Scientist: The target is Replication factor A protein 3 from Pichia: MESIRVDATLLQQFIGHTVRIIAQVKQVTGNSFVAESNGTVQFTSEADTNELIQGHWYEIVGIVQKDLSIVALQWFDFGENFNASAATKLVEVVHRLPELYYSKD

The starting minibinder is: DDPLIELLEVFDPDNSNYIIIFRDVLERFRERVEKKGSKRARRMLERGEREFKKFVEEYERRRSQ

Folding the sequences together gives this model.
């Protein structure tokens, strides 16, 4: 698994990449949904969105589009027991770990 | 000063989702450190693993009460 953990603030840097994002689902409409991950993110889904629960936190794997939406490929339900502060800190931390996501040699 | 410790400081030991996430972070970091980790990265990993073990023990302690 090589998808990089990001939030809304990093999407522009990862256009065209498969990313992993922890977000709280706010609204589900058809095969689209909106979630919060240190900012609002629009998703379109290739998977069936009927199972998504508004207010639940998910880890979503998807491909960042040029308009900064994400085509969601799969998700993992964390339920209601997560919070925005922890999600924001997680992204900050993993991008500070030496060589975790950036290979230079 | 230590990113892994900073993360544990905002994680609530009552929440098993944080254990799942932190374990995944450590596993990915371990794989990188084992391939090409500097001495600094190895020390960070070792400390992070020790502190995570304490975190899991605290989670388990609270669940047994």
């Amino acid at each position: 698994m090589e998808s990089i953990r990001v939030d809304a603030t990093l999407l522009q840097q990862f256009i065209g990449h498969t990313v992993r994002i922890i977000a709280q689902v706010k609204q589900v409409t058809g095969n689209s949904f909106v979630a919060e991950s240190n900012g609002t993110v629009q998703f379109t889904s290739e998977a069936d969105t009927n199972e998504l629960i508004q207010g639940h936190w998910y880890e979503i794997v998807g491909i960042v589009q040029k308009d900064l939406s994400i085509v969601a490929l799969q998700w993992f339900d964390f339920g209601e027991n997560f919070n925005a502060s922890a999600a924001t800190k997680l992204v900050e931390v993993v991008h500070r770990l030496p060589e975790l996501y950036y290979s230079k040699d | 000063d230590d990113p892994l410790i900073e993360l544990l400081e905002v994680f609530d030991p009552d929440n098993s989702n944080y254990i799942i996430i932190f374990r995944d972070v450590l596993e990915r970091f371990r794989e990188r450190v084992e391939k090409k980790g500097s001495k600094r990265a190895r020390r960070m990993l070792e400390r992070g693993e020790r502190e995570f073990k304490k975190f899991v023990e605290e989670y388990e302690r609270r669940r047994s009460q």

All structures and binding outcomes here are computed, and none rests on an experiment.

What does the binder substitution p.Phe11Ile do?

Colleague: Phe11, in a loop, rests against target Ala86. The variant ranks lower. Isoleucine makes no lasting contact, perhaps because it lacks the ring's reach.

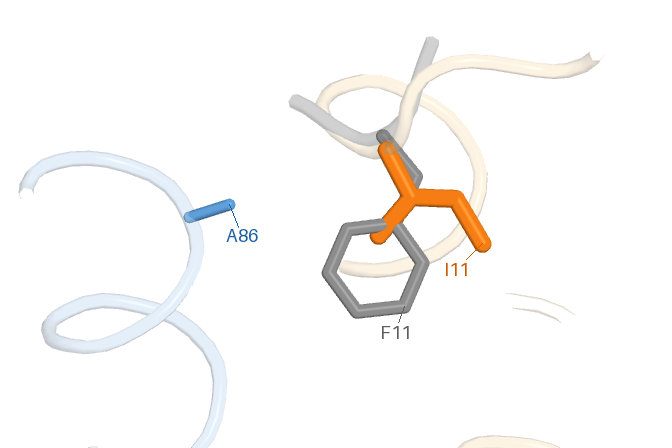
Binder p.Phe11Ile beside target Ala86, with the old side chain gray, the new one orange and target residues blue. Each close-up shows one of several predicted models, with close polar atoms joined by dashes; the discussion ignores those that don't recur across predictions.

Scientist: What about p.Asn15Pro with p.Phe29Asp?

Colleague: Loop residue Asn15 hydrogen-bonds to the backbone of target Asn81, and Phe29 in helix 2 lies against target Leu97 and Pro98. Computed binding goes down sharply, and no reliable complex emerges. Proline may distort the loop, or aspartate may put charge on a nonpolar patch.

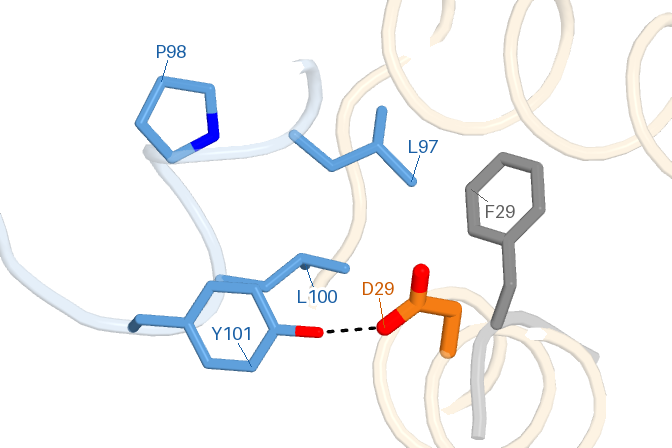
Binder p.Phe29Asp with target Leu97, Pro98, Leu100 and Tyr101.

Scientist: And p.Asn15Glu alone?

Colleague: This replaces the same partner of target Asn81, and the ranking is about level. Glutamate still touches that residue without the hydrogen bond, suggesting the bond is dispensable here.

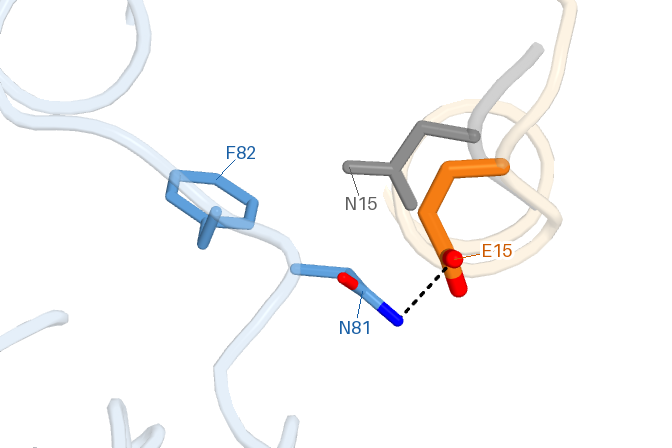
Binder p.Asn15Glu with target Asn81 and Phe82.

Scientist: How does p.Pro3Met fare?

Colleague: Pro3, early in helix 1, sits against target Val93, Arg96 and Leu97. The substitution is expected to reduce affinity greatly. Methionine keeps those neighbours, but binder Glu6 loses its salt bridge to target Arg96. Proline's rigidity may help position the helix.

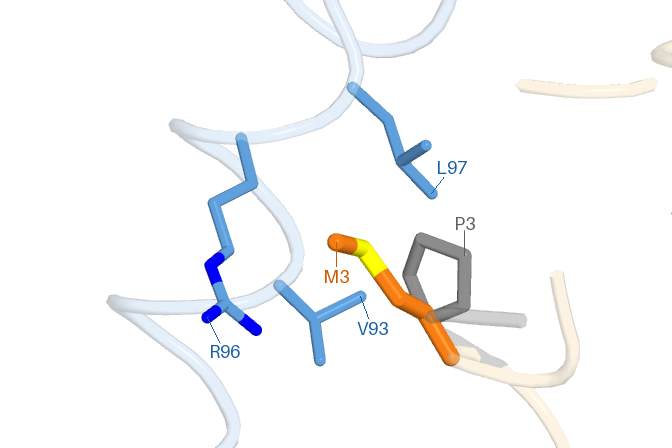
Binder p.Pro3Met with target Val93, Arg96 and Leu97.

Scientist: What comes of p.Asn17Ala with p.Arg32Lys, both in helix 2?

Colleague: Asn17 touches target Phe78 and Phe82 and hydrogen-bonds to the target backbone at Phe78 and Asn81. Arg32 meets target Glu99 and Leu100. The pair ranks higher and becomes the parent sequence, the base for further substitutions. The binder shifts: Ala17 keeps both rings as neighbours, Lys32 has no steady partner, and Asn15 and Tyr18 gain hydrogen bonds to the target backbone. Small alanine may allow better seating, though neither substitution is tested alone.

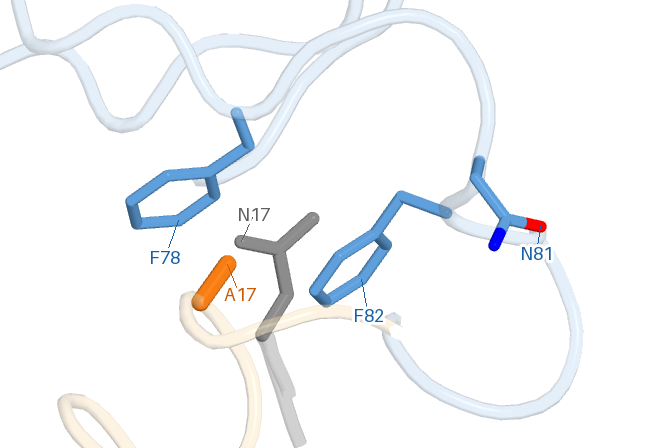
Binder p.Asn17Ala with target Phe78, Asn81 and Phe82.

Scientist: And p.Glu6Met with p.Asn15Gln?

Colleague: Glu6 in helix 1 forms salt bridges with target Lys89 and Arg96, while Asn15 now bonds to the backbone of target Phe78 and Asn81. This is predicted to weaken binding. The binder moves, and both new residues only graze the target. Neutral methionine cannot replace the charge pairing, and glutamine may be too long.

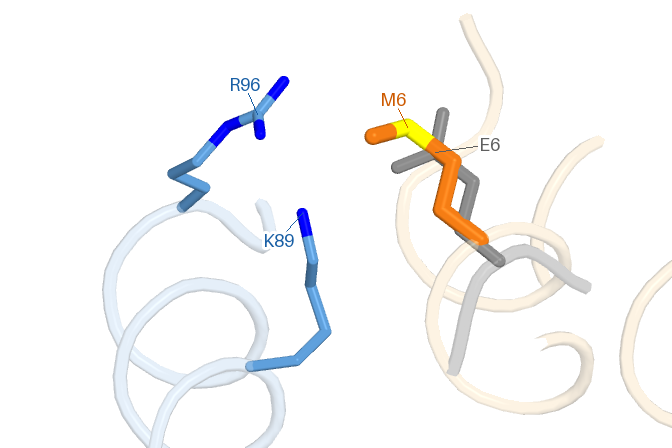
Binder p.Glu6Met with target Lys89 and Arg96.

Scientist: What happens with p.Leu7Pro and p.Ala17Glu?

Colleague: Leu7 in helix 1 nestles among target Lys89, Leu90 and Val93, and Ala17 faces target Phe78 and Phe82. The variant ranks far lower, with no dependable placement. Proline probably disrupts the helix, and glutamate may suit the aromatic patch poorly.

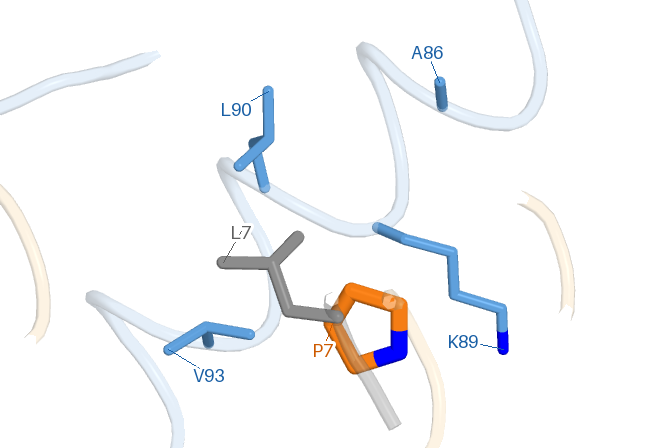
Binder p.Leu7Pro with target Ala86, Lys89, Leu90 and Val93.

Scientist: What about p.Asp24Val?

Colleague: Asp24 in helix 2 makes a salt bridge with target Arg5. Computed binding goes down. Valine finds no stable partner, and binder Ile21 and Arg28 lose contact with target Ile22 and Ser3, respectively. The bridge may steady this stretch of helix.

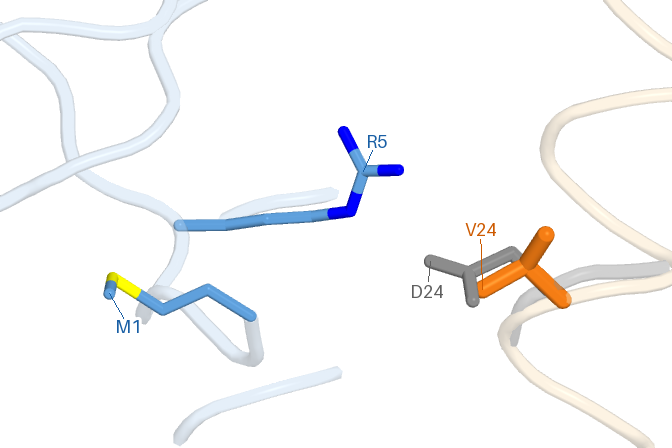
Binder p.Asp24Val with target Met1 and Arg5.

Scientist: How does the round with p.Ile21Met and p.Arg28His go?

Colleague: In helix 2, Ile21 fits among target Ile22, Phe78, Phe82 and Leu90, and Arg28 hydrogen-bonds to the backbone of target Ser3. The variant is expected to be a much weaker binder. Methionine keeps the same neighbours, while histidine only brushes target Glu2 and Leu100. The lost hydrogen bond or a poorer nonpolar fit could be responsible.

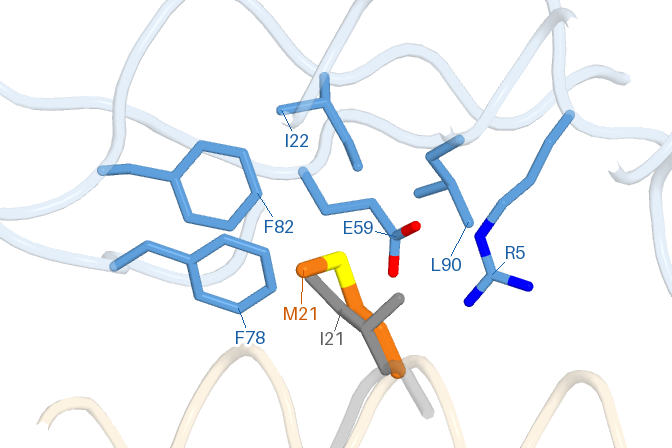
Binder p.Ile21Met with target Ile22, Phe78, Phe82 and Leu90.

Scientist: And p.Ile20Tyr with p.Gly37Asn?

Colleague: Neither Ile20 in helix 2 nor Gly37 in a loop touches the target consistently. The pair is expected to enhance affinity, and both enter the parent sequence. Tyr20 lies against target Phe78 and hydrogen-bonds to target Arg20 and Glu59, while Asn37 makes no steady contact. A ring with a polar tip seems to suit this mixed surface, although its effect is not isolated.

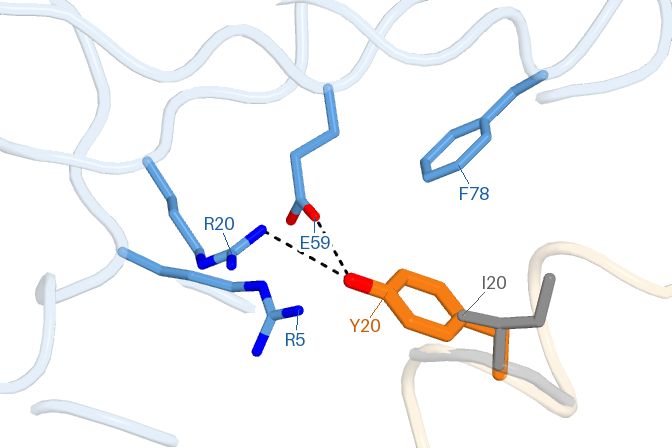
Binder p.Ile20Tyr with target Arg20, Glu59 and Phe78.

Scientist: What do p.Phe29Tyr and p.Ala41Ser do?

Colleague: Phe29 now contacts target Leu97, Leu100 and Tyr101, and Ala41 in helix 3 skims that tyrosine. The variant ranks lower. Tyr29 instead meets target Glu99 and Leu100, and Ser41 grazes that glutamate. The added hydroxyls may draw this region off its nonpolar contacts.

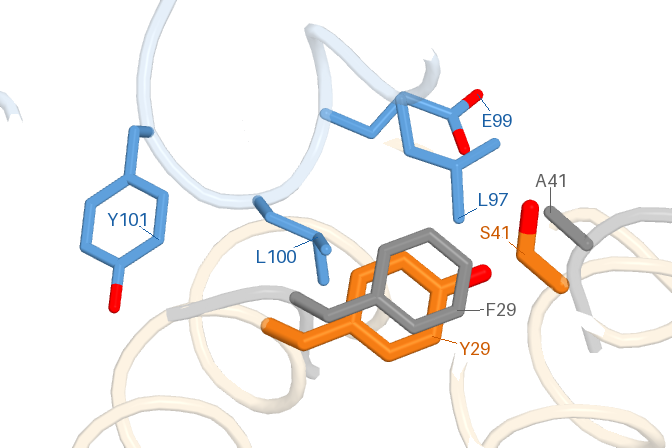
Binder p.Phe29Tyr and p.Ala41Ser with target Leu97, Glu99, Leu100 and Tyr101.

Scientist: And p.Phe11Met with p.Ala41Ser?

Colleague: Phe11 rests on target Ala86, and Ala41 lightly touches target Tyr101. Together they are predicted to weaken binding when replaced. Neither new residue holds a contact, and binder Phe29 leaves target Leu97. Each position has featured in an earlier decline, so either could contribute.

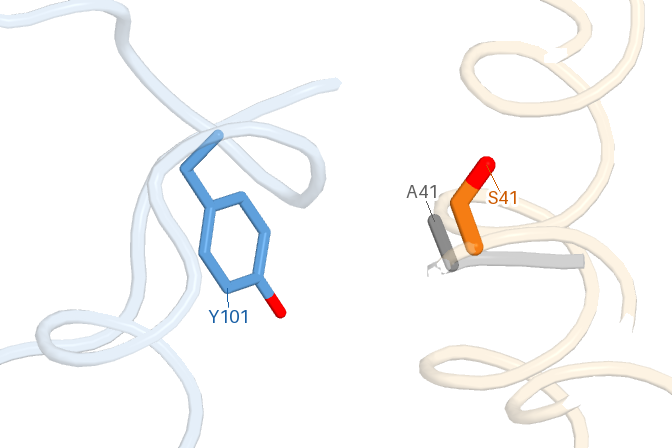
Binder p.Ala41Ser with target Tyr101.

Scientist: What about p.Asp12Pro?

Colleague: Asp12, in the loop after helix 1, has no regular target partner. Computed binding goes up, and proline joins the parent sequence. It rests against target Asn83, and binder Asp14 gains a hydrogen bond to target Asn81, although binder Tyr18 gives up some contacts. Replacing aspartate may let the loop settle more favorably.

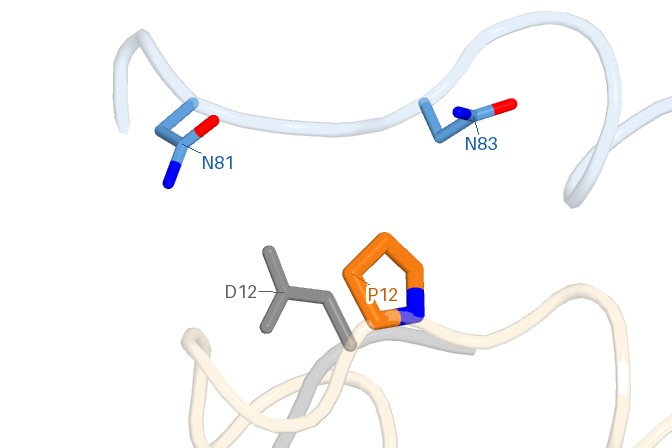
Binder p.Asp12Pro with target Asn81 and Asn83.

Scientist: And p.Pro12Thr at that position?

Colleague: Pro12 leans on target Asn83. Predicted binding is essentially unchanged, so proline stays. Threonine only brushes that asparagine, suggesting the earlier gain owes more to removing aspartate than to proline's rigidity.

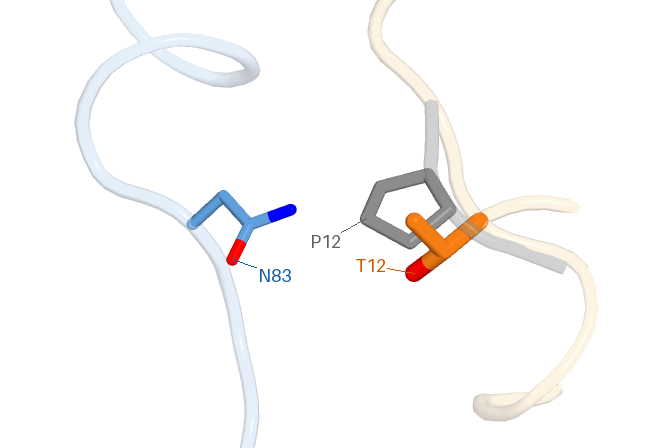
Binder p.Pro12Thr with target Asn83.

Scientist: How does p.Leu7Arg fare?

Colleague: Leu7 sits among target Lys89, Leu90 and Val93. Computed binding goes down steeply, and the complex has no reliable arrangement. A long, positive side chain is probably ill suited to a nonpolar spot beside a lysine.

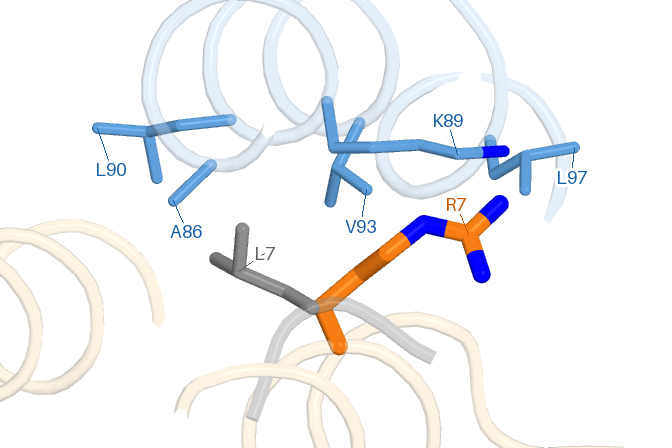
Binder p.Leu7Arg with target Lys89, Leu90 and Val93.

Scientist: What comes of p.Tyr20Asn with p.Ile21Asn?

Colleague: Tyr20 bonds to target Arg20 and Glu59, and Ile21 occupies the nonpolar patch around target Phe78 and Phe82. The pair is expected to reduce affinity. Asn20 loses contact, while Asn21 hydrogen-bonds to target Arg5 and retains only Leu90 from that patch. The new bond apparently cannot offset the losses.

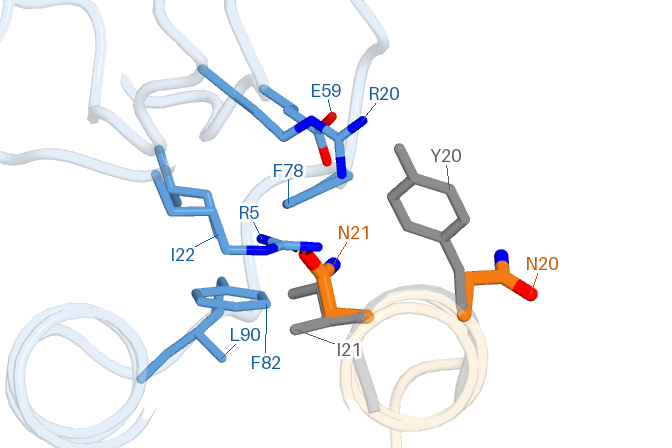
Binder p.Tyr20Asn and p.Ile21Asn with target Arg5, Arg20, Glu59, Phe78, Phe82 and Leu90.

Scientist: And p.Leu4Arg with p.Phe29Met?

Colleague: Leu4 in helix 1 and Phe29 both cover target Leu97, and the ring also meets target Tyr101. The variant ranks far lower. Arg4 merely grazes that tyrosine, and Met29 contacts target Leu100 and Tyr101. Uncovering target Leu97 is a plausible cause, though contacts from binder Pro12 and Asp14 also disappear.

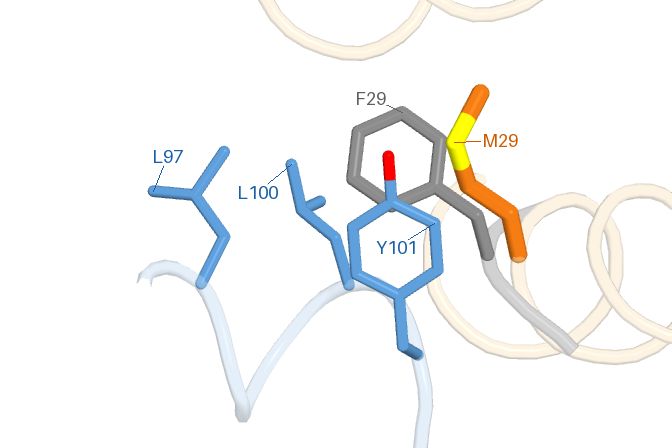
Binder p.Phe29Met with target Leu97, Leu100 and Tyr101.

Scientist: Which design ranks highest overall?

Colleague: It carries p.Asp12Pro, p.Asn17Ala, p.Ile20Tyr, p.Arg32Lys and p.Gly37Asn, and ranks far above the start, with a confidently predicted interface. Its sequence is: DDPLIELLEVFPPDNSAYIYIFRDVLERFREKVEKKNSKRARRMLERGEREFKKFVEEYERRRSQ

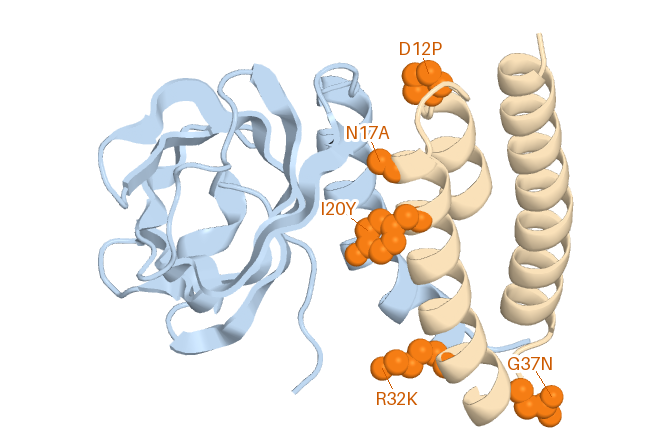
The final complex, with the target pale blue, the binder pale orange and side chains that differ from the start as orange spheres.

Scientist: So what does this target want from a binder?

Colleague: The predictions favor nonpolar coverage: binder Pro3, Leu4, Leu7 and Phe11 along the target's helical surface from Ala86 to Leu97, Phe29 on target Leu97 and Tyr101, and small Ala17 with branched Ile21 against target Phe78 and Phe82.

Around that core they favor matched polar groups: acids at binder positions 6 and 24 for target Lys89, Arg96 and Arg5, tyrosine at 20 for target Arg20 and Glu59, and arginine at 28 for target Glu2 and Ser3. Binder position 12 accepts proline or threonine, and 15 tolerates glutamate in the starting design.

They disfavor charge at binder positions 4, 7 and 29, proline within helix 1, loss of the salt bridges, and swaps that keep hydrophobicity but change shape at 3 or 11. Preferences drawn from paired substitutions are less certain than those from single ones.